The target is a BolA family protein: MATSEELKQRIEEGLPGSSADVKGDDGHHFEAVVVAPQFEGLSRIAQHRLVYDVFEGELGGRIHALALQTKAPVRTSS

The starting nanobody, numbered sequentially along its chain: DVQLVESGGGLVQPGGSLRLSCAASESIAGINRLAWYRQGPGEQRELVAVINSRLSPIYADSVKGRFTISRDNAKNMVYLLMSNLRPEDTAVYYCNRLGAGPWGQGTQVTVSS

Predicted structure:
């Protein structure tokens, strides 16, 4: 059974420098808000693909549903 | 650390084609996702294409239909075939593990008549 903590960890490992907030009380239907530098300059569809591809072969099975909201980070001065 | 060295850049006319190469210091067979980025004059580095080991590639909208990313695990190479090049494709192109690890020097592509 998948957990929200597992999904968060895998998203953040698969997209270095990203931050994921994952919810899923029933262990089957998950929602995630993902902020990732990799999203800059990509369409929403491409951004979602970057996240979904972390879970290759598991969506629709072990992870029954994963709804996404993706955001590029706000640029900061260094 | 896997080191990635870019090459194959140059000066090309609008409408032309160019193939970039990325040589890895170690085997890439175990690396799931590899990517090309670019940074134009006065711009931030942006993702251009991602290749997975098993899934179809992902492309930025600005290059979709014109660029093709590929990998050759036996040769430890990642390629970017660029077709129908435009002046706005002018940039330094980088190969990277989707934001992991150090950035190389890149390879300059200049599209100008």
């Amino acid at each position: 059974m998948a957990t929200s903590e597992e999904l968060k960890q895998r998203i953040e490992e698969g997209l270095p420098g990203s931050s994921a907030d994952v919810k899923g009380d029933d262990g089957h239907h998950f929602e995630a808000v993902v902020v990732a530098p990799q999203f800059e300059g990509l369409s929403r569809i491409a951004q979602h693909r970057l996240v979904y591809d972390v879970f290759e072969g598991e969506l629709g099975g072990r992870i029954h549903a994963l709804a996404l909201q993706t955001k590029a980070p706000v640029r900061t001065s260094s | 650390d896997v080191q990635l060295v870019e090459s194959g850049g140059g000066l090309v006319q609008p409408g032309g084609s160019l193939r970039l190469s990325c040589a890895a210091s170690e085997s890439i067979a175990g690396i799931n996702r590899l990517a090309w980025y670019r940074q134009g004059p006065g711009e931030q580095r942006e993702l251009v294409a991602v290749i997975n080991s098993r899934l179809s590639p992902i492309y930025a909208d600005s290059v979709k239909g014109r660029f093709t990313i590929s990998r050759d695990n036996a040769k430890n190479m990642v390629y970017l075939l660029m077709s129908n090049l435009r002046p706005e494709d002018t940039a330094v192109y980088y190969c990277n593990r989707l934001g992991a690890g150090p950035w190389g020097q890149g390879t300059q592509v200049t599209v100008s008549s």

Every structure and every effect on binding described here is a computed prediction, not a measurement.

## Round 1: S56N

Binder S56, in CDR2, hydrogen bonds to R49 on a target helix through both backbone and side chain. With S56N, the design ranks higher and becomes the current lead. N56 only grazes R49, but the neighboring binder P57 gains a backbone hydrogen bond to it, while binder L55 leaves target D53 and E56. The benefit may come from the loop settling differently.

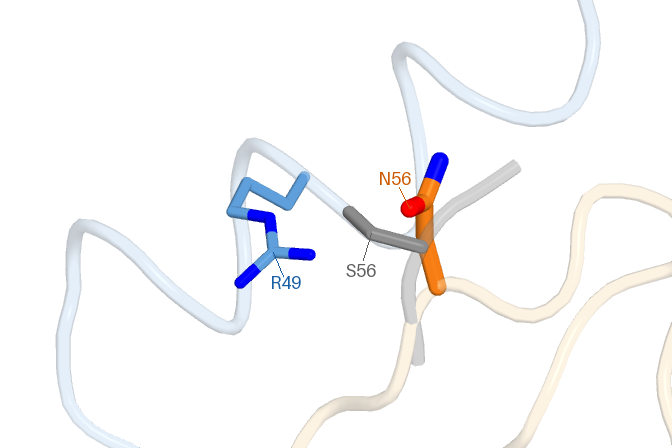
S56N beside target R49, with the old side chain in gray, the new one in orange and the target in blue. Each close-up shows one of several predicted models, with close polar atoms joined by dashes; only those that persist from model to model count as bonds in the text.

## Round 2: L98I

In CDR3, binder L98 rests against target Q38 and makes a backbone hydrogen bond to it. L98I is computed to be unfavorable. The hydrogen bond survives, but the packing goes, as does a hydrogen bond from binder Q44 to target R75. Isoleucine branches closer to the backbone than leucine, which may suit this spot less well.

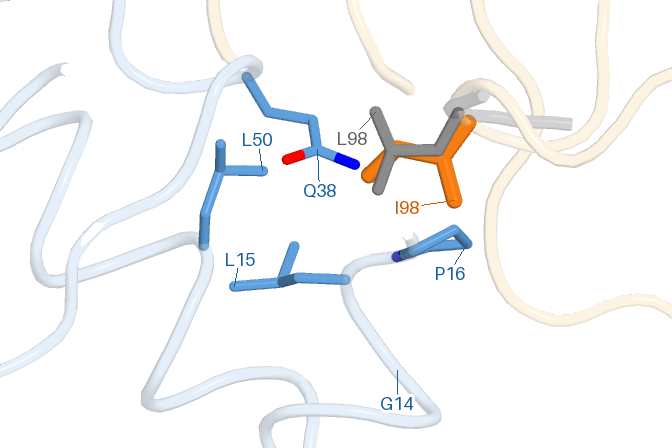
L98I with target G14, L15, P16, Q38 and L50.

## Round 3: R33Y+I58F+L98N

Binder R33, in CDR1, hydrogen bonds to the backbone of target G14 and L50. Binder I58, in CDR2, lies against target A46, R49 and L50, and L98 holds target Q38. Swapping all three ranks far lower. No reliable binding geometry emerges, so there are no new contacts to read and no single swap to blame.

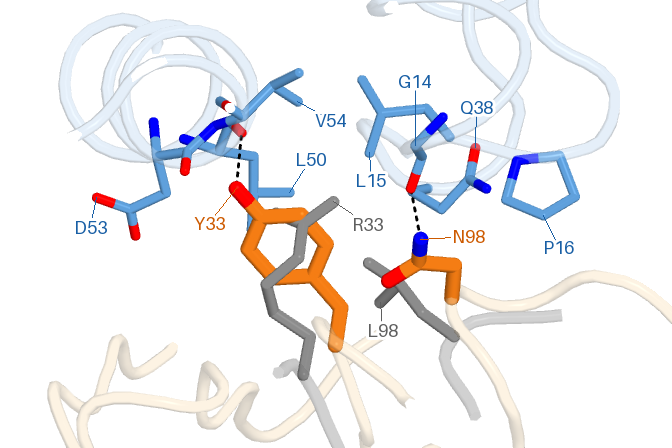
R33Y and L98N near target G14, Q38, L50 and D53.

## Round 4: N52S

The amide of binder N52, in CDR2, hydrogen bonds to target D53. Shortening it to serine is computed to be strongly unfavorable. S52 hardly reaches D53, which now forms a salt bridge with binder R33. Binder L47 also loses target L42, and the backbone bond to target R49 moves from binder P57 to N56. In this setting, asparagine's reach seems to help position CDR2.

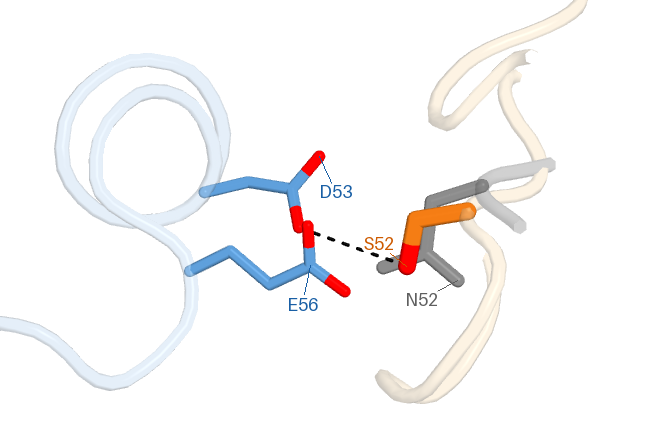
N52S with target D53 and E56.

## Round 5: V50Y

Binder V50, in CDR2, makes a hydrophobic contact with the target's L50. V50Y ranks about the same, and the current lead stays. Tyrosine keeps that contact and adds packing and a hydrogen bond with target D53, while binder Q44 loses its bond to target R75. There is evidently room for a ring, but the extra contacts bring no net predicted gain.

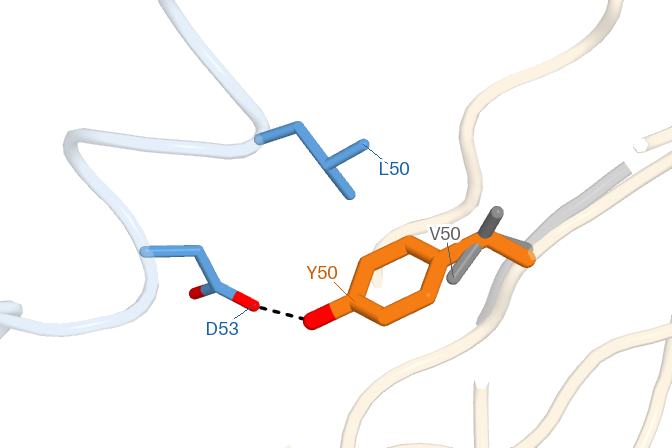
V50Y with target L50 and D53.

## Round 6: V50I

V50I lengthens the same binder valine, still against target L50, by one carbon. The design ranks lower. Isoleucine keeps the contact, and target D53 gains a salt bridge with binder R33 and packing with binder N52. These contacts do not explain the drop, and bulk alone is an unlikely cause, since tyrosine is tolerated.

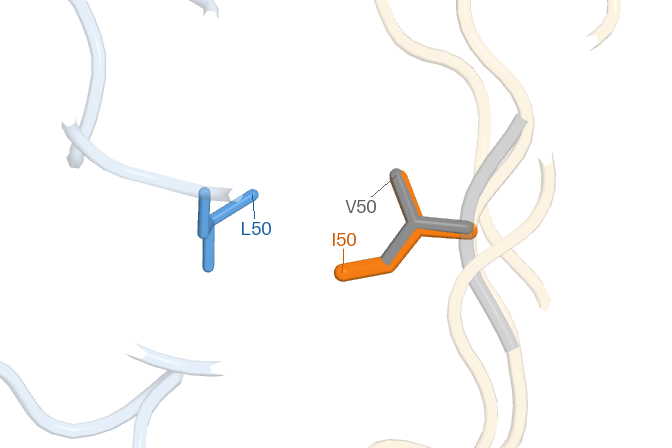
V50I against target L50.

## Round 7: N52T

Threonine now replaces binder N52, the hydrogen-bond partner of target D53. This swap is computed to be unfavorable, though less so than serine. T52 touches D53 without bonding to it, and binder R33 again pairs with that aspartate. Binder R54 trades its salt bridge with target E56 for a bond to that residue's backbone. Both short alcohols lose asparagine's hydrogen bond, a plausible shared cost.

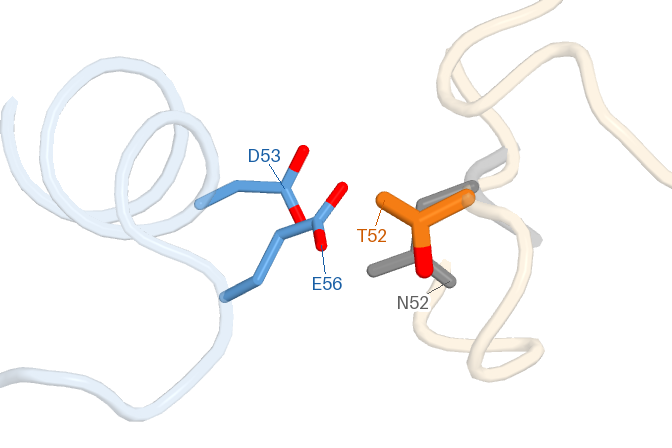
N52T with target D53 and E56.

## Round 8: L98F

L98F puts an aromatic ring where the binder's leucine packs and hydrogen bonds with target Q38. The result ranks far lower. F98 touches target L15, Q38 and L50 but loses the backbone hydrogen bond. Elsewhere, binder V50, P57 and Q44 lose target L50, R49 and R75, respectively. The ring probably makes room for itself by displacing the rest of the binder.

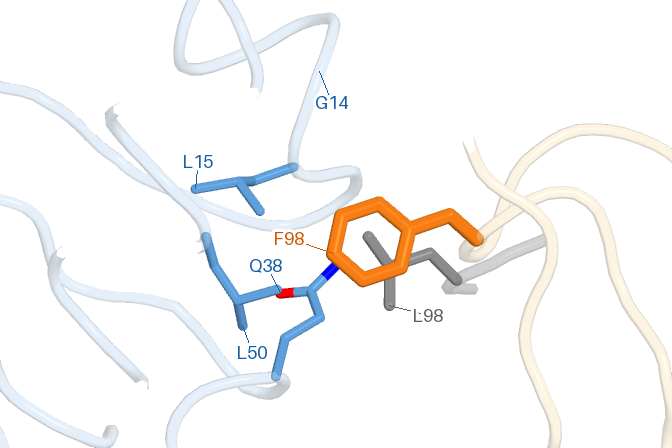
L98F among target G14, L15, Q38 and L50.

## Round 9: I58F

Binder I58 sits on the helix face formed by target A46, R49 and L50. On its own, I58F is computed to be strongly unfavorable. Phenylalanine touches the same residues, but binder V50 loses target L50, and framework residue D61 comes away from target G41 and S43. The larger side chain likely props the surfaces apart. It may also have contributed to the round 3 result.

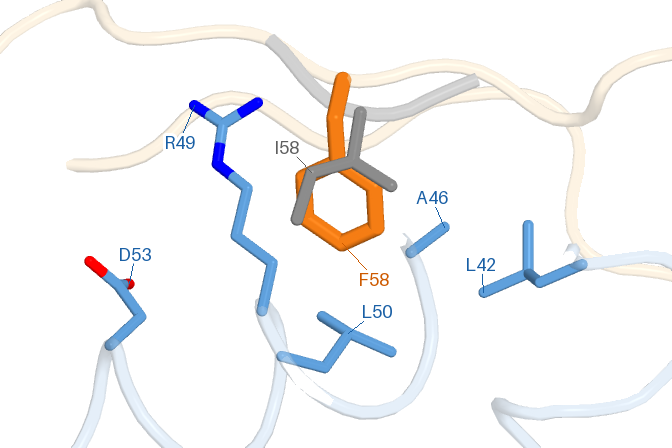
I58F with target L42, A46, R49, L50 and D53.

## Round 10: L55G

Binder L55, in CDR2, has no lasting target contact in the current lead. Removing its side chain with L55G leaves the ranking essentially unchanged, and the swap is not kept. Glycine makes no steady contact either, and binder L47 slips off target L42. The leucine appears to contribute little.

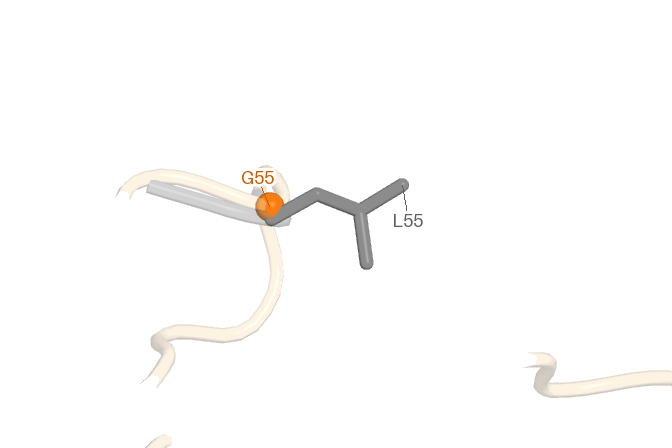
L55G, with no target residue close enough to draw.

## Round 11: R33H

Binder R33 reaches the backbone of target G14 and L50 with hydrogen bonds. R33H is computed to be favorable, so the current lead now carries S56N+R33H.

Histidine gives up those bonds and packs against target L50, D53 and V54. Next to it, binder N32 gains a hydrogen bond to the backbone of target D53 and contact with target E56. Binder N52 now packs on D53 instead of bonding to it, and binder R54 and Q44 lose their polar links to target E56 and R75. A compact ring seems to let CDR1 sit closer to the helix, outweighing these losses.

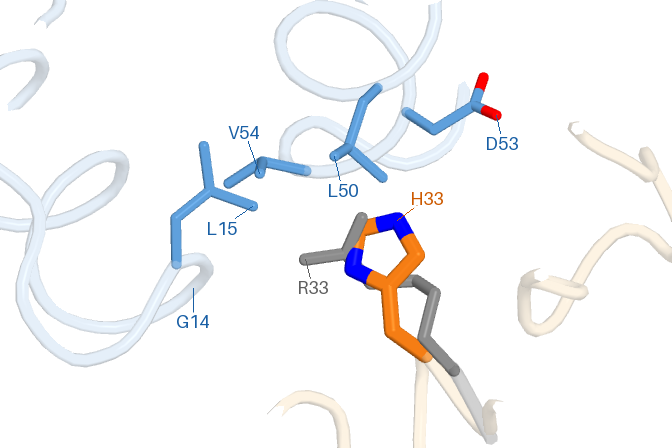
R33H with target G14, L15, L50, D53 and V54.

## Round 12: L98I

L98I returns in the H33 background, where binder L98 still packs and hydrogen bonds with target Q38. Once more the design ranks lower. This time isoleucine packs on target Q38 and L50 but lacks the backbone bond, while binder N52 regains its bond to target D53. Of the residues modelled in place at 98, only leucine keeps both kinds of contact with Q38, which may explain its advantage.

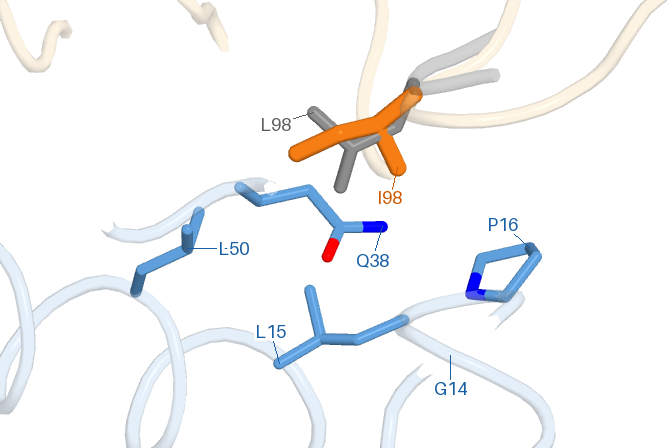
L98I in the H33 background, with target L15, P16, Q38 and L50.

## Round 13: S53K+N56S+I58V

In CDR2, binder S53 hydrogen bonds to target E56, N56 brushes target R49 and D53, and I58 covers target L42, A46, R49 and L50. Together, the swaps are computed to be unfavorable. K53 forms a salt bridge with E56, S56 bonds to R49, and binder A100 gains contact with target P16. The shorter V58, however, loses L42 and L50. Reduced hydrophobic cover or the reversal of round 1 could be responsible, but neither is isolated.

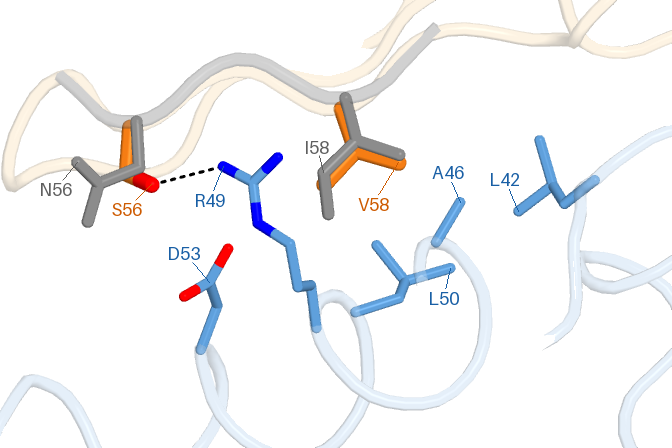
I58V and N56S with target L42, A46, R49, L50 and D53.

## Round 14: R54N+I58Q+G99F

Binder R54 lies against the target loop at E56 and G57, I58 covers the patch around target L42 and L50, and G99 in CDR3 skims target P16. This combination ranks far lower, and the complex cannot be placed with confidence. A polar glutamine on a largely hydrophobic patch is one suspect, though the lost charge at 54 or the added bulk at 99 could matter as much.

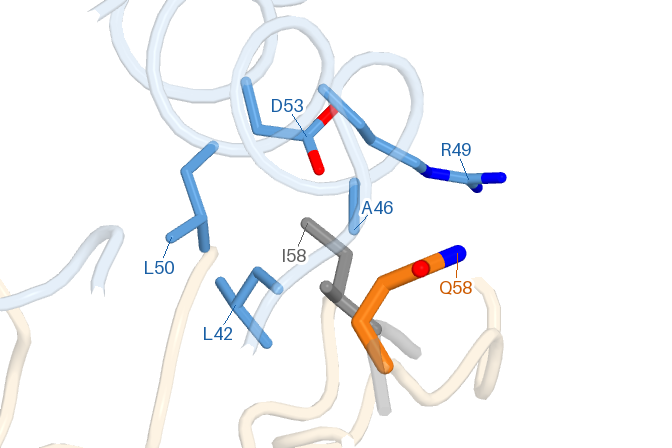
I58Q with target L42, A46, R49, L50 and D53.

## Round 15: L55G

L55G is tried with H33 present, and binder L55 still has no steady partner on the target. The swap is computed to be neutral, so leucine stays. G55 likewise holds no contact, although binder N52 recovers its hydrogen bond to target D53. Position 55 looks dispensable in both backgrounds.

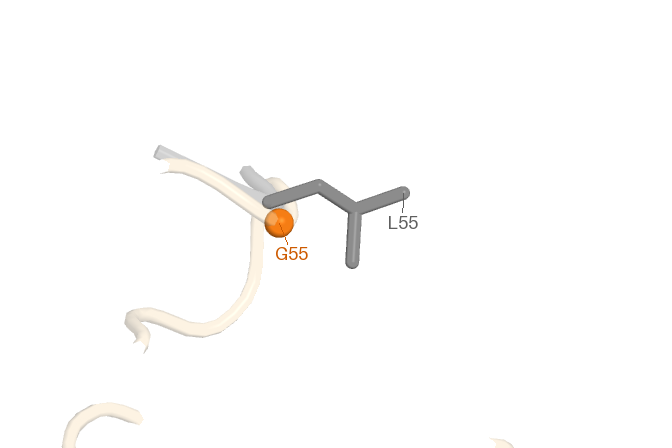
L55G in the H33 background, with no target residue near enough to show.

## Round 16: V50A+N52S+A100R

Binder V50 touches target L50, N52 packs on target D53, and A100 in CDR3 is only just within reach of target P16. The triple swap ranks higher and is carried forward as the current lead.

R100 packs on P16 and hydrogen bonds to the backbone of target E13. S52 keeps contact with D53, and binder N56 now hydrogen bonds to it. A50 has almost no contact with target L50, and binder I58 loses that residue too. Arginine's reach is an appealing explanation, but no swap can be credited alone. N52S, so costly in round 4, may be tolerable because position 52 no longer supplies the bond to D53.

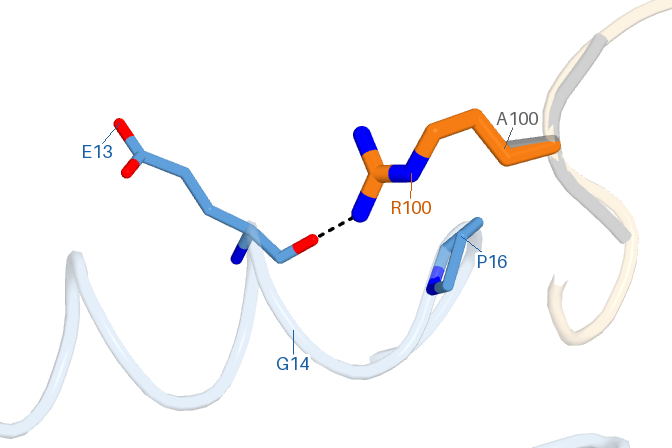
A100R with target E13, G14 and P16.

## Round 17: S52K+S53K+I58M

Binder S52 sits against target D53, S53 hydrogen bonds to target E56, and I58 rests on target L42. These swaps are computed to be strongly unfavorable, and no dependable pose results. Lysines would seem to complement the acidic D53 and E56, but their length may crowd a place where serines fit. Methionine's share is unknown.

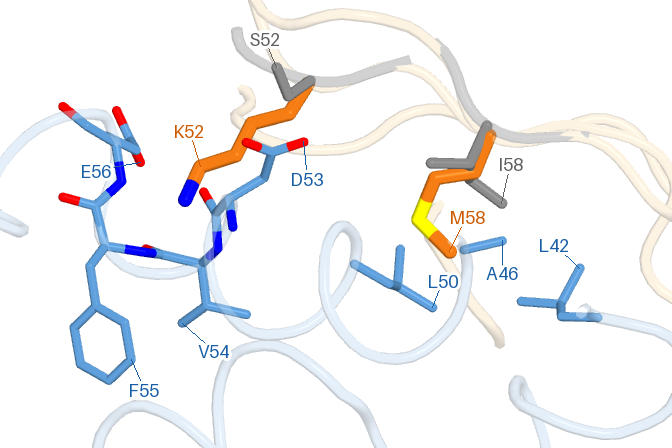
I58M and S52K laid onto the earlier design's pose, near target L42, L50, D53 and E56.

## Round 18: R54K+N56R+Y59I

Binder R54 contacts target E56 and G57, N56 hydrogen bonds to target D53, and Y59 lightly touches target L42 and A46. The variant ranks about level with the current lead, which is retained. R56 forms a salt bridge with D53, K54 keeps only E56, and I59 just brushes L42. The new charge pair may be offset by lost packing, or may simply be worth no more than the bond it replaces.

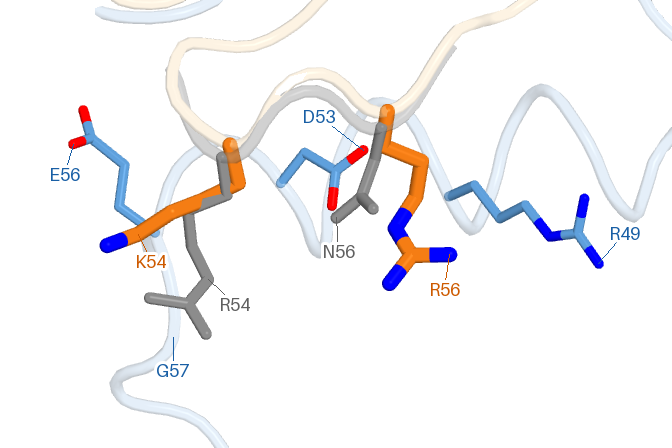
N56R and R54K with target R49, D53, E56 and G57.

## Round 19: N32D+S52R+S53K

Binder N32 bonds to the backbone of target D53 and touches target E56, while binder S52 and S53 meet D53 and E56, respectively. With all three swapped, the design ranks far lower and has no trustworthy pose. Aspartate loses the amide's hydrogen-bond donor and brings negative charge to an acidic patch, and long basic side chains may again crowd 52 and 53. These causes cannot be separated.

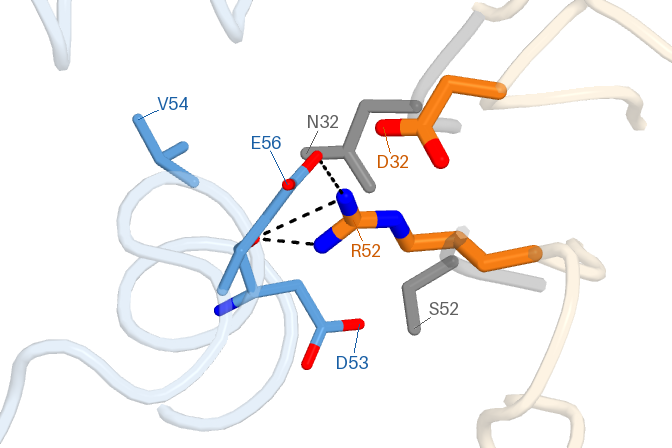
S52R and N32D with target D53, V54 and E56.

## What the predictions favor

The best design comes from round 16 and carries R33H+V50A+N52S+N56 in place of the starting residues, together with A100R. It ranks far higher than the starting nanobody, and its interface is predicted with confidence.

Its sequence is: DVQLVESGGGLVQPGGSLRLSCAASESIAGINHLAWYRQGPGEQRELVAAISSRLNPIYADSVKGRFTISRDNAKNMVYLLMSNLRPEDTAVYYCNRLGRGPWGQGTQVTVSS

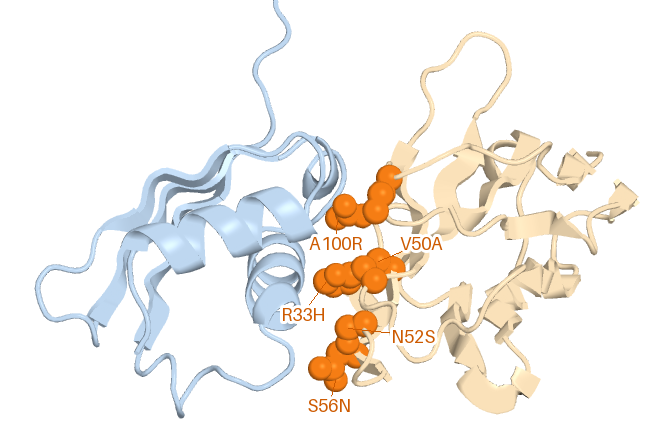
The final complex, with the target in pale blue, the binder in pale orange and the side chains that differ from the start as orange spheres.

At the target helix bearing L50, D53 and V54, the predictions favor a compact histidine ring at binder position 33. The acidic D53 and E56 are well served by neutral hydrogen-bonding groups at binder N32, S53 and N56, with R54 lying alongside. Position 52 depends on its neighbors: asparagine is preferred with R33, while serine works alongside H33, A50 and R100.

On the flanks, the predictions favor leucine at binder 98 against target Q38 and isoleucine at 58 against target L42. Framework L47 packs on those same target residues, and D61 bonds to the backbone of target G41 and S43. Arginine at 100 reaches target E13 and P16, though its benefit is seen only in combination. Position 55 needs little.

The swaps to avoid are phenylalanine at 58 or 98, isoleucine at 50 or 98, and probably long basic residues at 52 and 53 together. Added salt bridges do not reliably raise the ranking, and this target appears to reward side chains that fit without displacing their neighbors.